The site on this EthD domain-containing protein from Chloroflexota poses a mixed chemical problem: lysines and an arginine lie beside nonpolar side chains and helical glycines, so a binder must accommodate positive charge while covering greasy surface and exposed backbone.

Target sequence: MIRVIVAYPHESGKKFDWDYYLNTHGPLVNQHLGNRGLVKIEVDKGISAADPSQAAPFVAIAYLTFNTVEEVHKGFKAAGREIMGDIPNFTDIKPTISISEIV

Starting 92-residue minibinder: SQEELARKAFKILGYSEEQFERLIGKAYVLYYFNIDPEKNLEALKEFLFSDEEDEDLSEEEIEELLEILRKAFNKFMELMKEEEEKKKKKKQ

Computed backbone of the complex, before any changes:
Amino acid sequence: MIRVIVAYPHESGKKFDWDYYLNTHGPLVNQHLGNRGLVKIEVDKGISAADPSQAAPFVAIAYLTFNTVEEVHKGFKAAGREIMGDIPNFTDIKPTISISEIV
Amino acid sequence: SQEELARKAFKILGYSEEQFERLIGKAYVLYYFNIDPEKNLEALKEFLFSDEEDEDLSEEEIEELLEILRKAFNKFMELMKEEEEKKKKKKQ
């Protein structure tokens, strides 16, 4: 099993529209990847750093589970314009993306 | 505005709307995956041009499209940097 992390770093002065993200962008991702190997999506909303007085290092983290790395690559290449091109509609934060094997 | 900057990059370099439509998805992959098109180009060629729509391309056609993508992406990054500098000089 493969996990893709899409993490939006906390950046002062940058916006993150949670209503759009959950109600528009999330469904868009399912629409384009749901039949291309996407098993599930999980999303975390940042509360704080480990020090509770400090901002969370990430405003949001999405966890996309796929069966294989090839499906990740094909999915993001096939839907790159539609999915990644939608990012500016909810944030001006550039996400950090990583692809990992679940062990 | 991000896609409009990408379209502007293609236009400035004299590339067609058809070339933009063909390559914009690959440009998004370069941008969000933090891929440097000047590094490991041969490996990236196989990664970027392995889609179903690319099956009929010759080696020469792939090399041509990759050169267009490289140039347009570099210009796009210039335009994005300029927009970020404008935002920093403005208030919000």

All structures and outcomes here are computed, and none is confirmed by experiment. Each mutant is built on and compared with the reference, the best design so far. Substitutions always refer to the binder.

Y32R replaces a helix 2 tyrosine that rests against target M84, I87, K94 and P95. Predicted affinity turns out far lower, and the starting design remains the reference. The mutant has no reliably modelled binding position, but a charged side chain plausibly suits this largely nonpolar patch poorly.

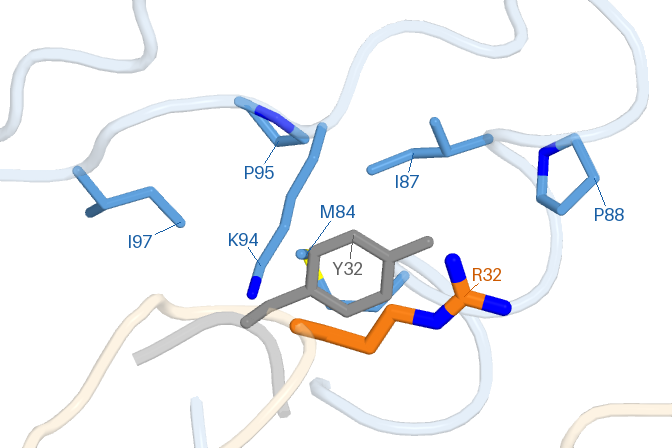
Y32R beside target M84, I87, K94 and P95, with the old side chain gray, the new one orange and target residues blue. Dashes in these pictures mark polar contacts in a single prediction; the text counts only contacts that most of the models share.

E3V changes a helix 1 glutamate that forms a salt bridge with target R81. The computed consequence for complex formation is a loss, so E3 stays. Valine finds no lasting partner, and binder Y28 and V29 lose contact with target G80 and K77, respectively. The charge pair may help seat the neighboring helix.

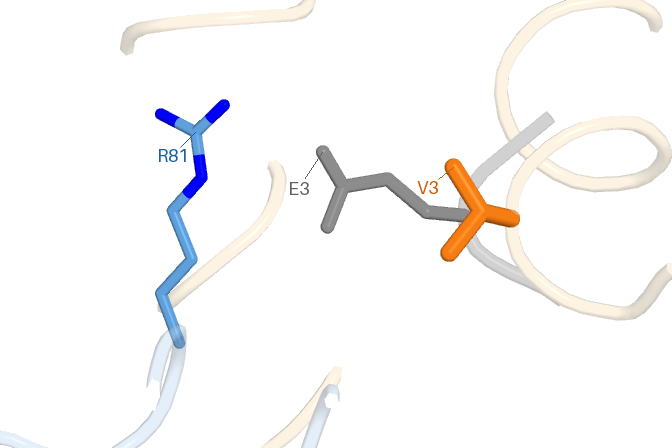
E3V with target R81.

L48F alters a helix 3 leucine that only grazes target K77. Predicted binding goes up, and this mutant becomes the reference. F48 lies against K77, probably giving the lysine's hydrocarbon stem a broader surface. Binder V29 shifts from target K77 to M84, and binder S50 loses its hydrogen bond to K77.

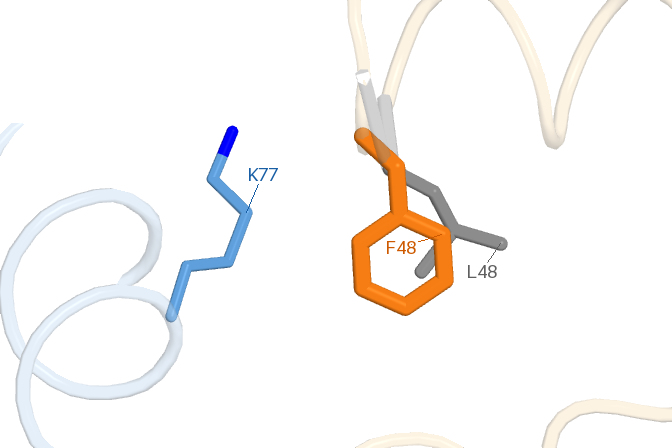
L48F with target K77.

G25S/F33Y changes two helix 2 residues: a glycine that skims target G80 and R81, and a phenylalanine against target F76, M84 and I97. Under this pair, modelled affinity rises, and both are carried forward. S25 packs against G80 and hydrogen-bonds to the R81 backbone. Y33 keeps M84 but trades F76 and I97 for packing and a hydrogen bond with target H73, while binder V29 picks up target F76 and K77. Either new hydroxyl could account for the gain.

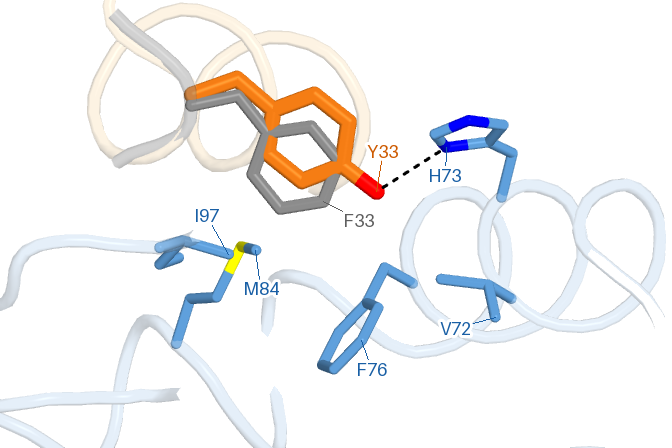
F33Y with target H73, F76, M84 and I97.

F20W/Y28L replaces two helix 2 rings, one brushing target R81 and the other covering target G80, R81, M84 and G85. This mutant's predicted affinity is lower than the reference's, and it is dropped. W20 remains marginal, L28 hardly reaches the tyrosine's former partners, and binder V29 loses target F76 and K77. Removing a flat ring from the glycine-rich surface is the likelier cause, though it is not isolated.

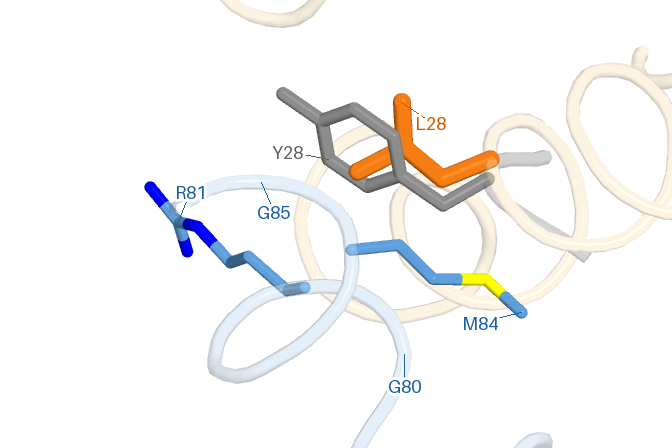
Y28L with target G80, R81, M84 and G85.

S50K changes a helix 3 serine that now has no stable target contact. In this binder, it makes little difference to predicted binding and is not kept. The lysine also finds no partner, which may be why its charge is tolerated.

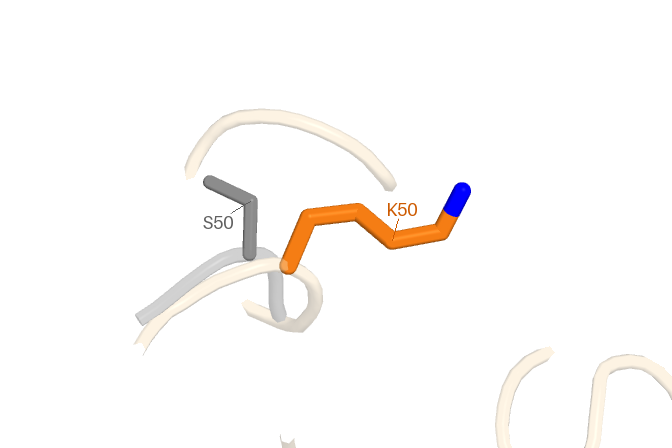
S50K, with no target residue near enough to draw.

E21A/Y33I replaces a helix 2 glutamate paired with target R81 and the tyrosine contacting target H73 and M84. Computed affinity turns out far lower, and the reference stands. A21 makes no lasting contact, while I33 packs only against target F76. Losing the salt bridge, the tyrosine's hydrogen bond and packing, or both could explain the drop.

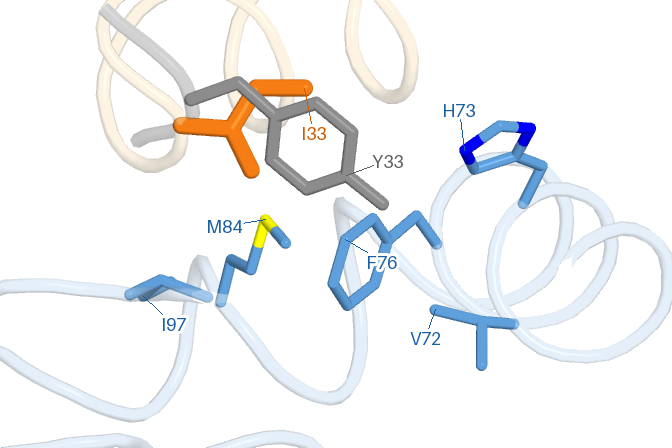
Y33I with target H73, F76, M84 and I97.

S50K/D51E changes the unengaged serine and the adjacent loop aspartate, which forms a salt bridge with target K77. Modelled complex formation shows no real difference, so neither is retained. K50 again sits free, and E51 preserves the bridge, apparently accommodating its extra methylene.

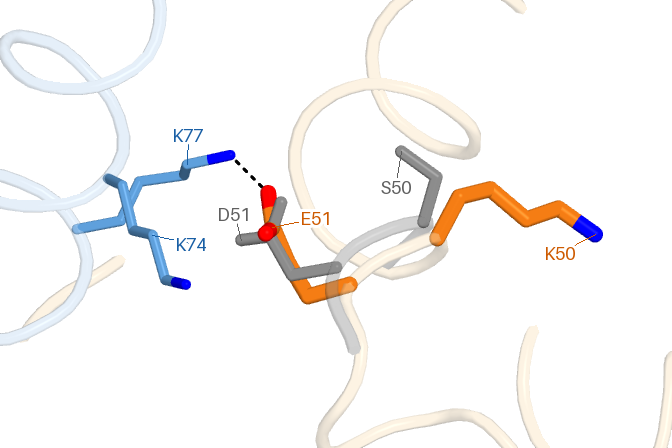
S50K/D51E with target K74 and K77.

S16T/D51E alters a loop serine without a steady target partner, along with the aspartate that pairs with target K77. Predicted binding stays about level, and the reference is unchanged. T16 remains off the interface and E51 keeps the salt bridge, consistent with two conservative changes.

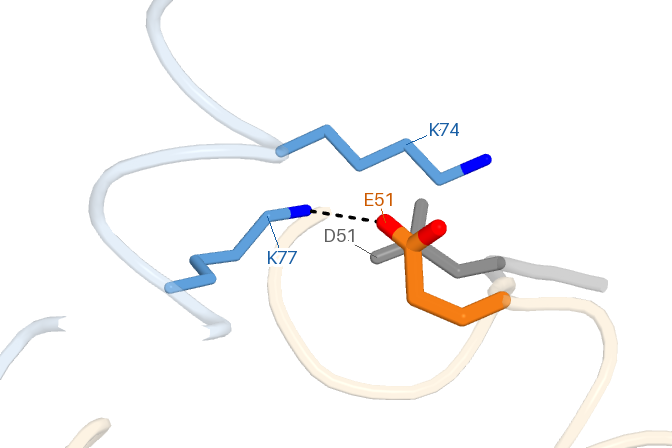
D51E with target K74 and K77.

E21F/F47A replaces the glutamate bridging to target R81 and a helix 3 ring lying against target H73 and K77. Under these substitutions, expected affinity falls sharply, and both are discarded. F21 touches R81 but cannot pair with its charge. A47 keeps the backbone hydrogen bond to K77 but loses the ring's packing. Either loss may be responsible.

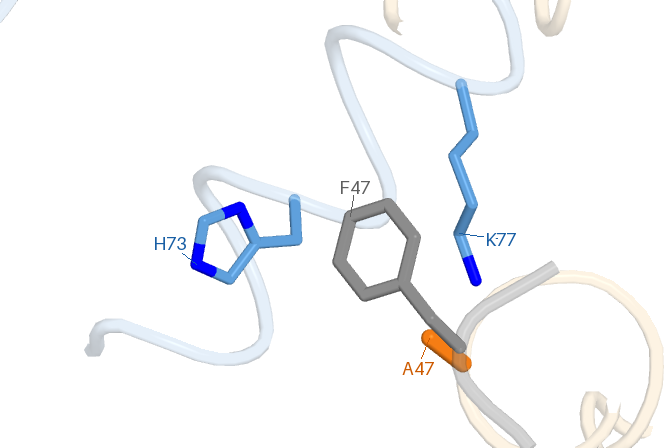
F47A with target H73 and K77.

D51E alone lengthens the acid paired with target K77. Its computed affinity is about the same as the reference's, so D51 stays. The salt bridge persists, suggesting that either length of acid serves in this loop.

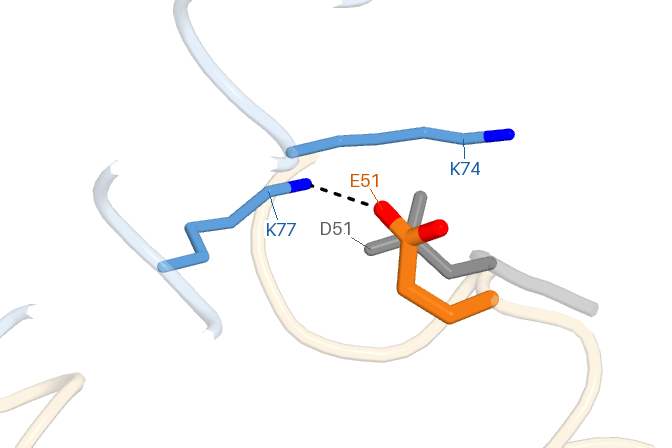
D51E beside target K74 and K77.

L41Q/L66F changes leucines in helices 3 and 4, neither in regular contact with the target. In this binder, the pair boosts predicted binding and joins the reference. Neither new residue engages the target, although binder S25 gains a hydrogen bond to the backbone of target G80. The helices may settle differently, but the contacts do not establish a cause or show which substitution matters.

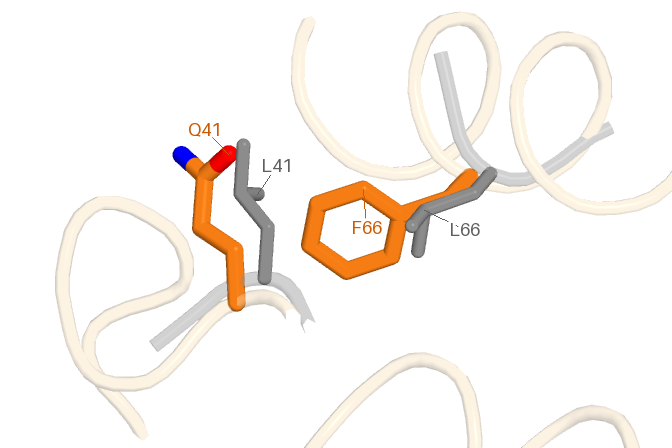
L41Q/L66F, with no target residue close enough to show.

I24F/F47Y changes a helix 2 isoleucine against target R81 and the phenylalanine against target H73 and K77. Modelled affinity turns out far lower, and the pair is rejected. F24 still meets R81. Y47 keeps the old contacts and adds a hydrogen bond to H73, while binder Y33 loses its own bond to that histidine. Packing of binder E3 on target R81 and binder V29 on target F76 also disappears. The tyrosines may compete for H73, or the bulkier F24 may disturb the fit around R81.

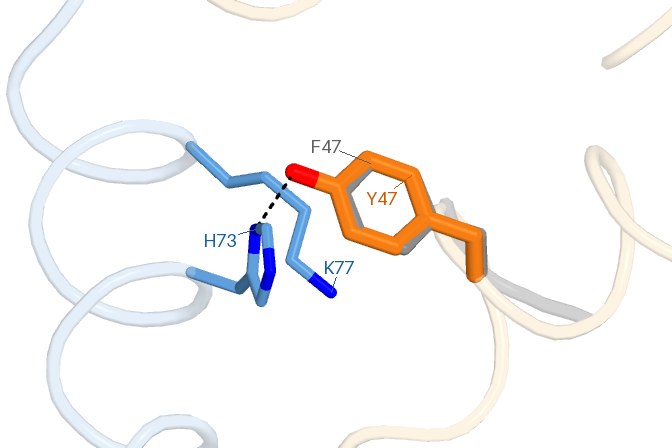
F47Y with target H73 and K77.

E3D/R7W alters two helix 1 residues near target R81: a glutamate that packs and pairs with it, and an arginine of like charge. The predicted effect on complex formation is negligible, and neither is adopted. D3 keeps both interactions, W7 has no stable partner, and binder F20 now leans on R81. A shorter acid seems adequate, and removing the nearby positive charge brings no evident benefit in this combination.

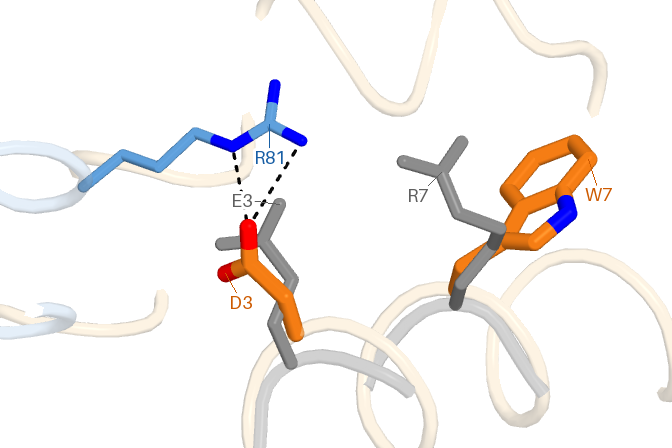
E3D/R7W with target R81.

I24V/A27I changes the isoleucine against target R81 and a helix 2 alanine with no persistent target contact. Computed binding stays roughly where it was, as does the reference. V24 still reaches R81 and I27 remains unengaged. Binder S25 loses its hydrogen bond to target G80, which suggests that this bond alone does not explain the gain from L41Q/L66F.

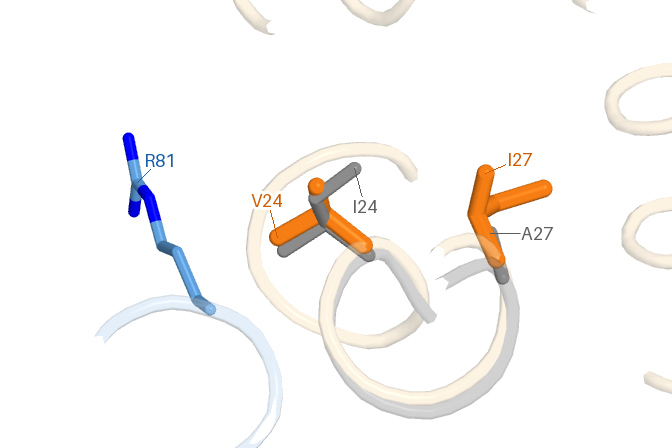
I24V/A27I with target R81.

E38D shortens a loop glutamate that has no steady target partner. Under this substitution, predicted affinity holds about steady, and E38 is retained. The aspartate is equally unengaged, presumably leaving the interface undisturbed.

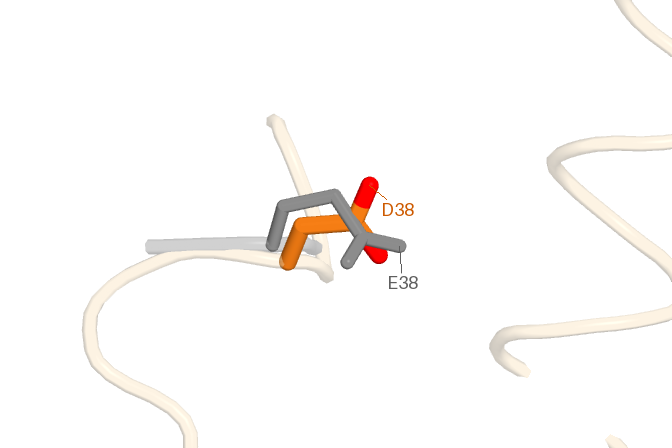
E38D, with no target residue within drawing range.

The best design carries G25S/F33Y/L41Q/L48F/L66F. Its interface is modelled with confidence, and it is predicted to bind far better than the starting design.

Final sequence: SQEELARKAFKILGYSEEQFERLISKAYVLYYYNIDPEKNQEALKEFFFSDEEDEDLSEEEIEELFEILRKAFNKFMELMKEEEEKKKKKKQ

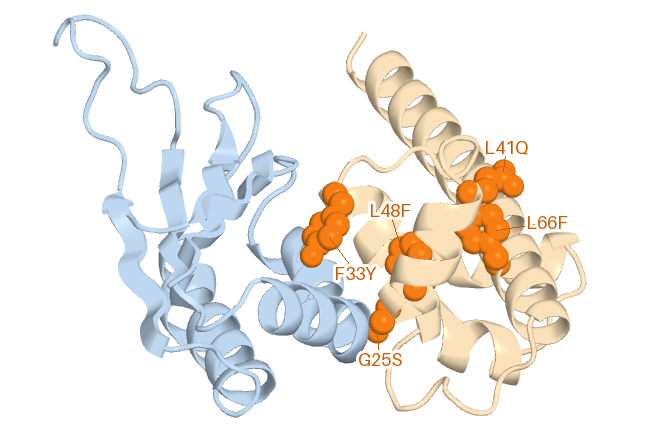
The final complex, with the target pale blue, the binder pale orange and side chains that differ from the start as orange spheres.

The predictions favor a binder with aromatic rings across the site and acids facing its positive charges. On binder helix 2, Y28 covers the target surface from G80 to G85, Y32 sits on the patch around target M84, I87 and P95, and Y33 hydrogen-bonds to target H73. The small hydroxyl side chain of binder S25 reaches the target backbone, though its benefit is not separated from that of Y33. On binder helix 3, phenylalanines at 47 and 48 pack against target K77. Binder acids at 3 and 21 pair with target R81, and another at 51 pairs with K77. Either acid appears acceptable at 3 and 51, as does isoleucine or valine at 24.

The predictions argue against arginine at binder position 32 and against trading the acid at 3 for valine. With less certainty, because these substitutions come in pairs, they also disfavor removing the acid at 21, replacing the rings at 28, 33 or 47 with aliphatic side chains, and combining a ring at 24 with tyrosine at 47. Conservative loop changes offer little, whereas Q41 and F66 are worth keeping together even though neither makes steady contact with the target.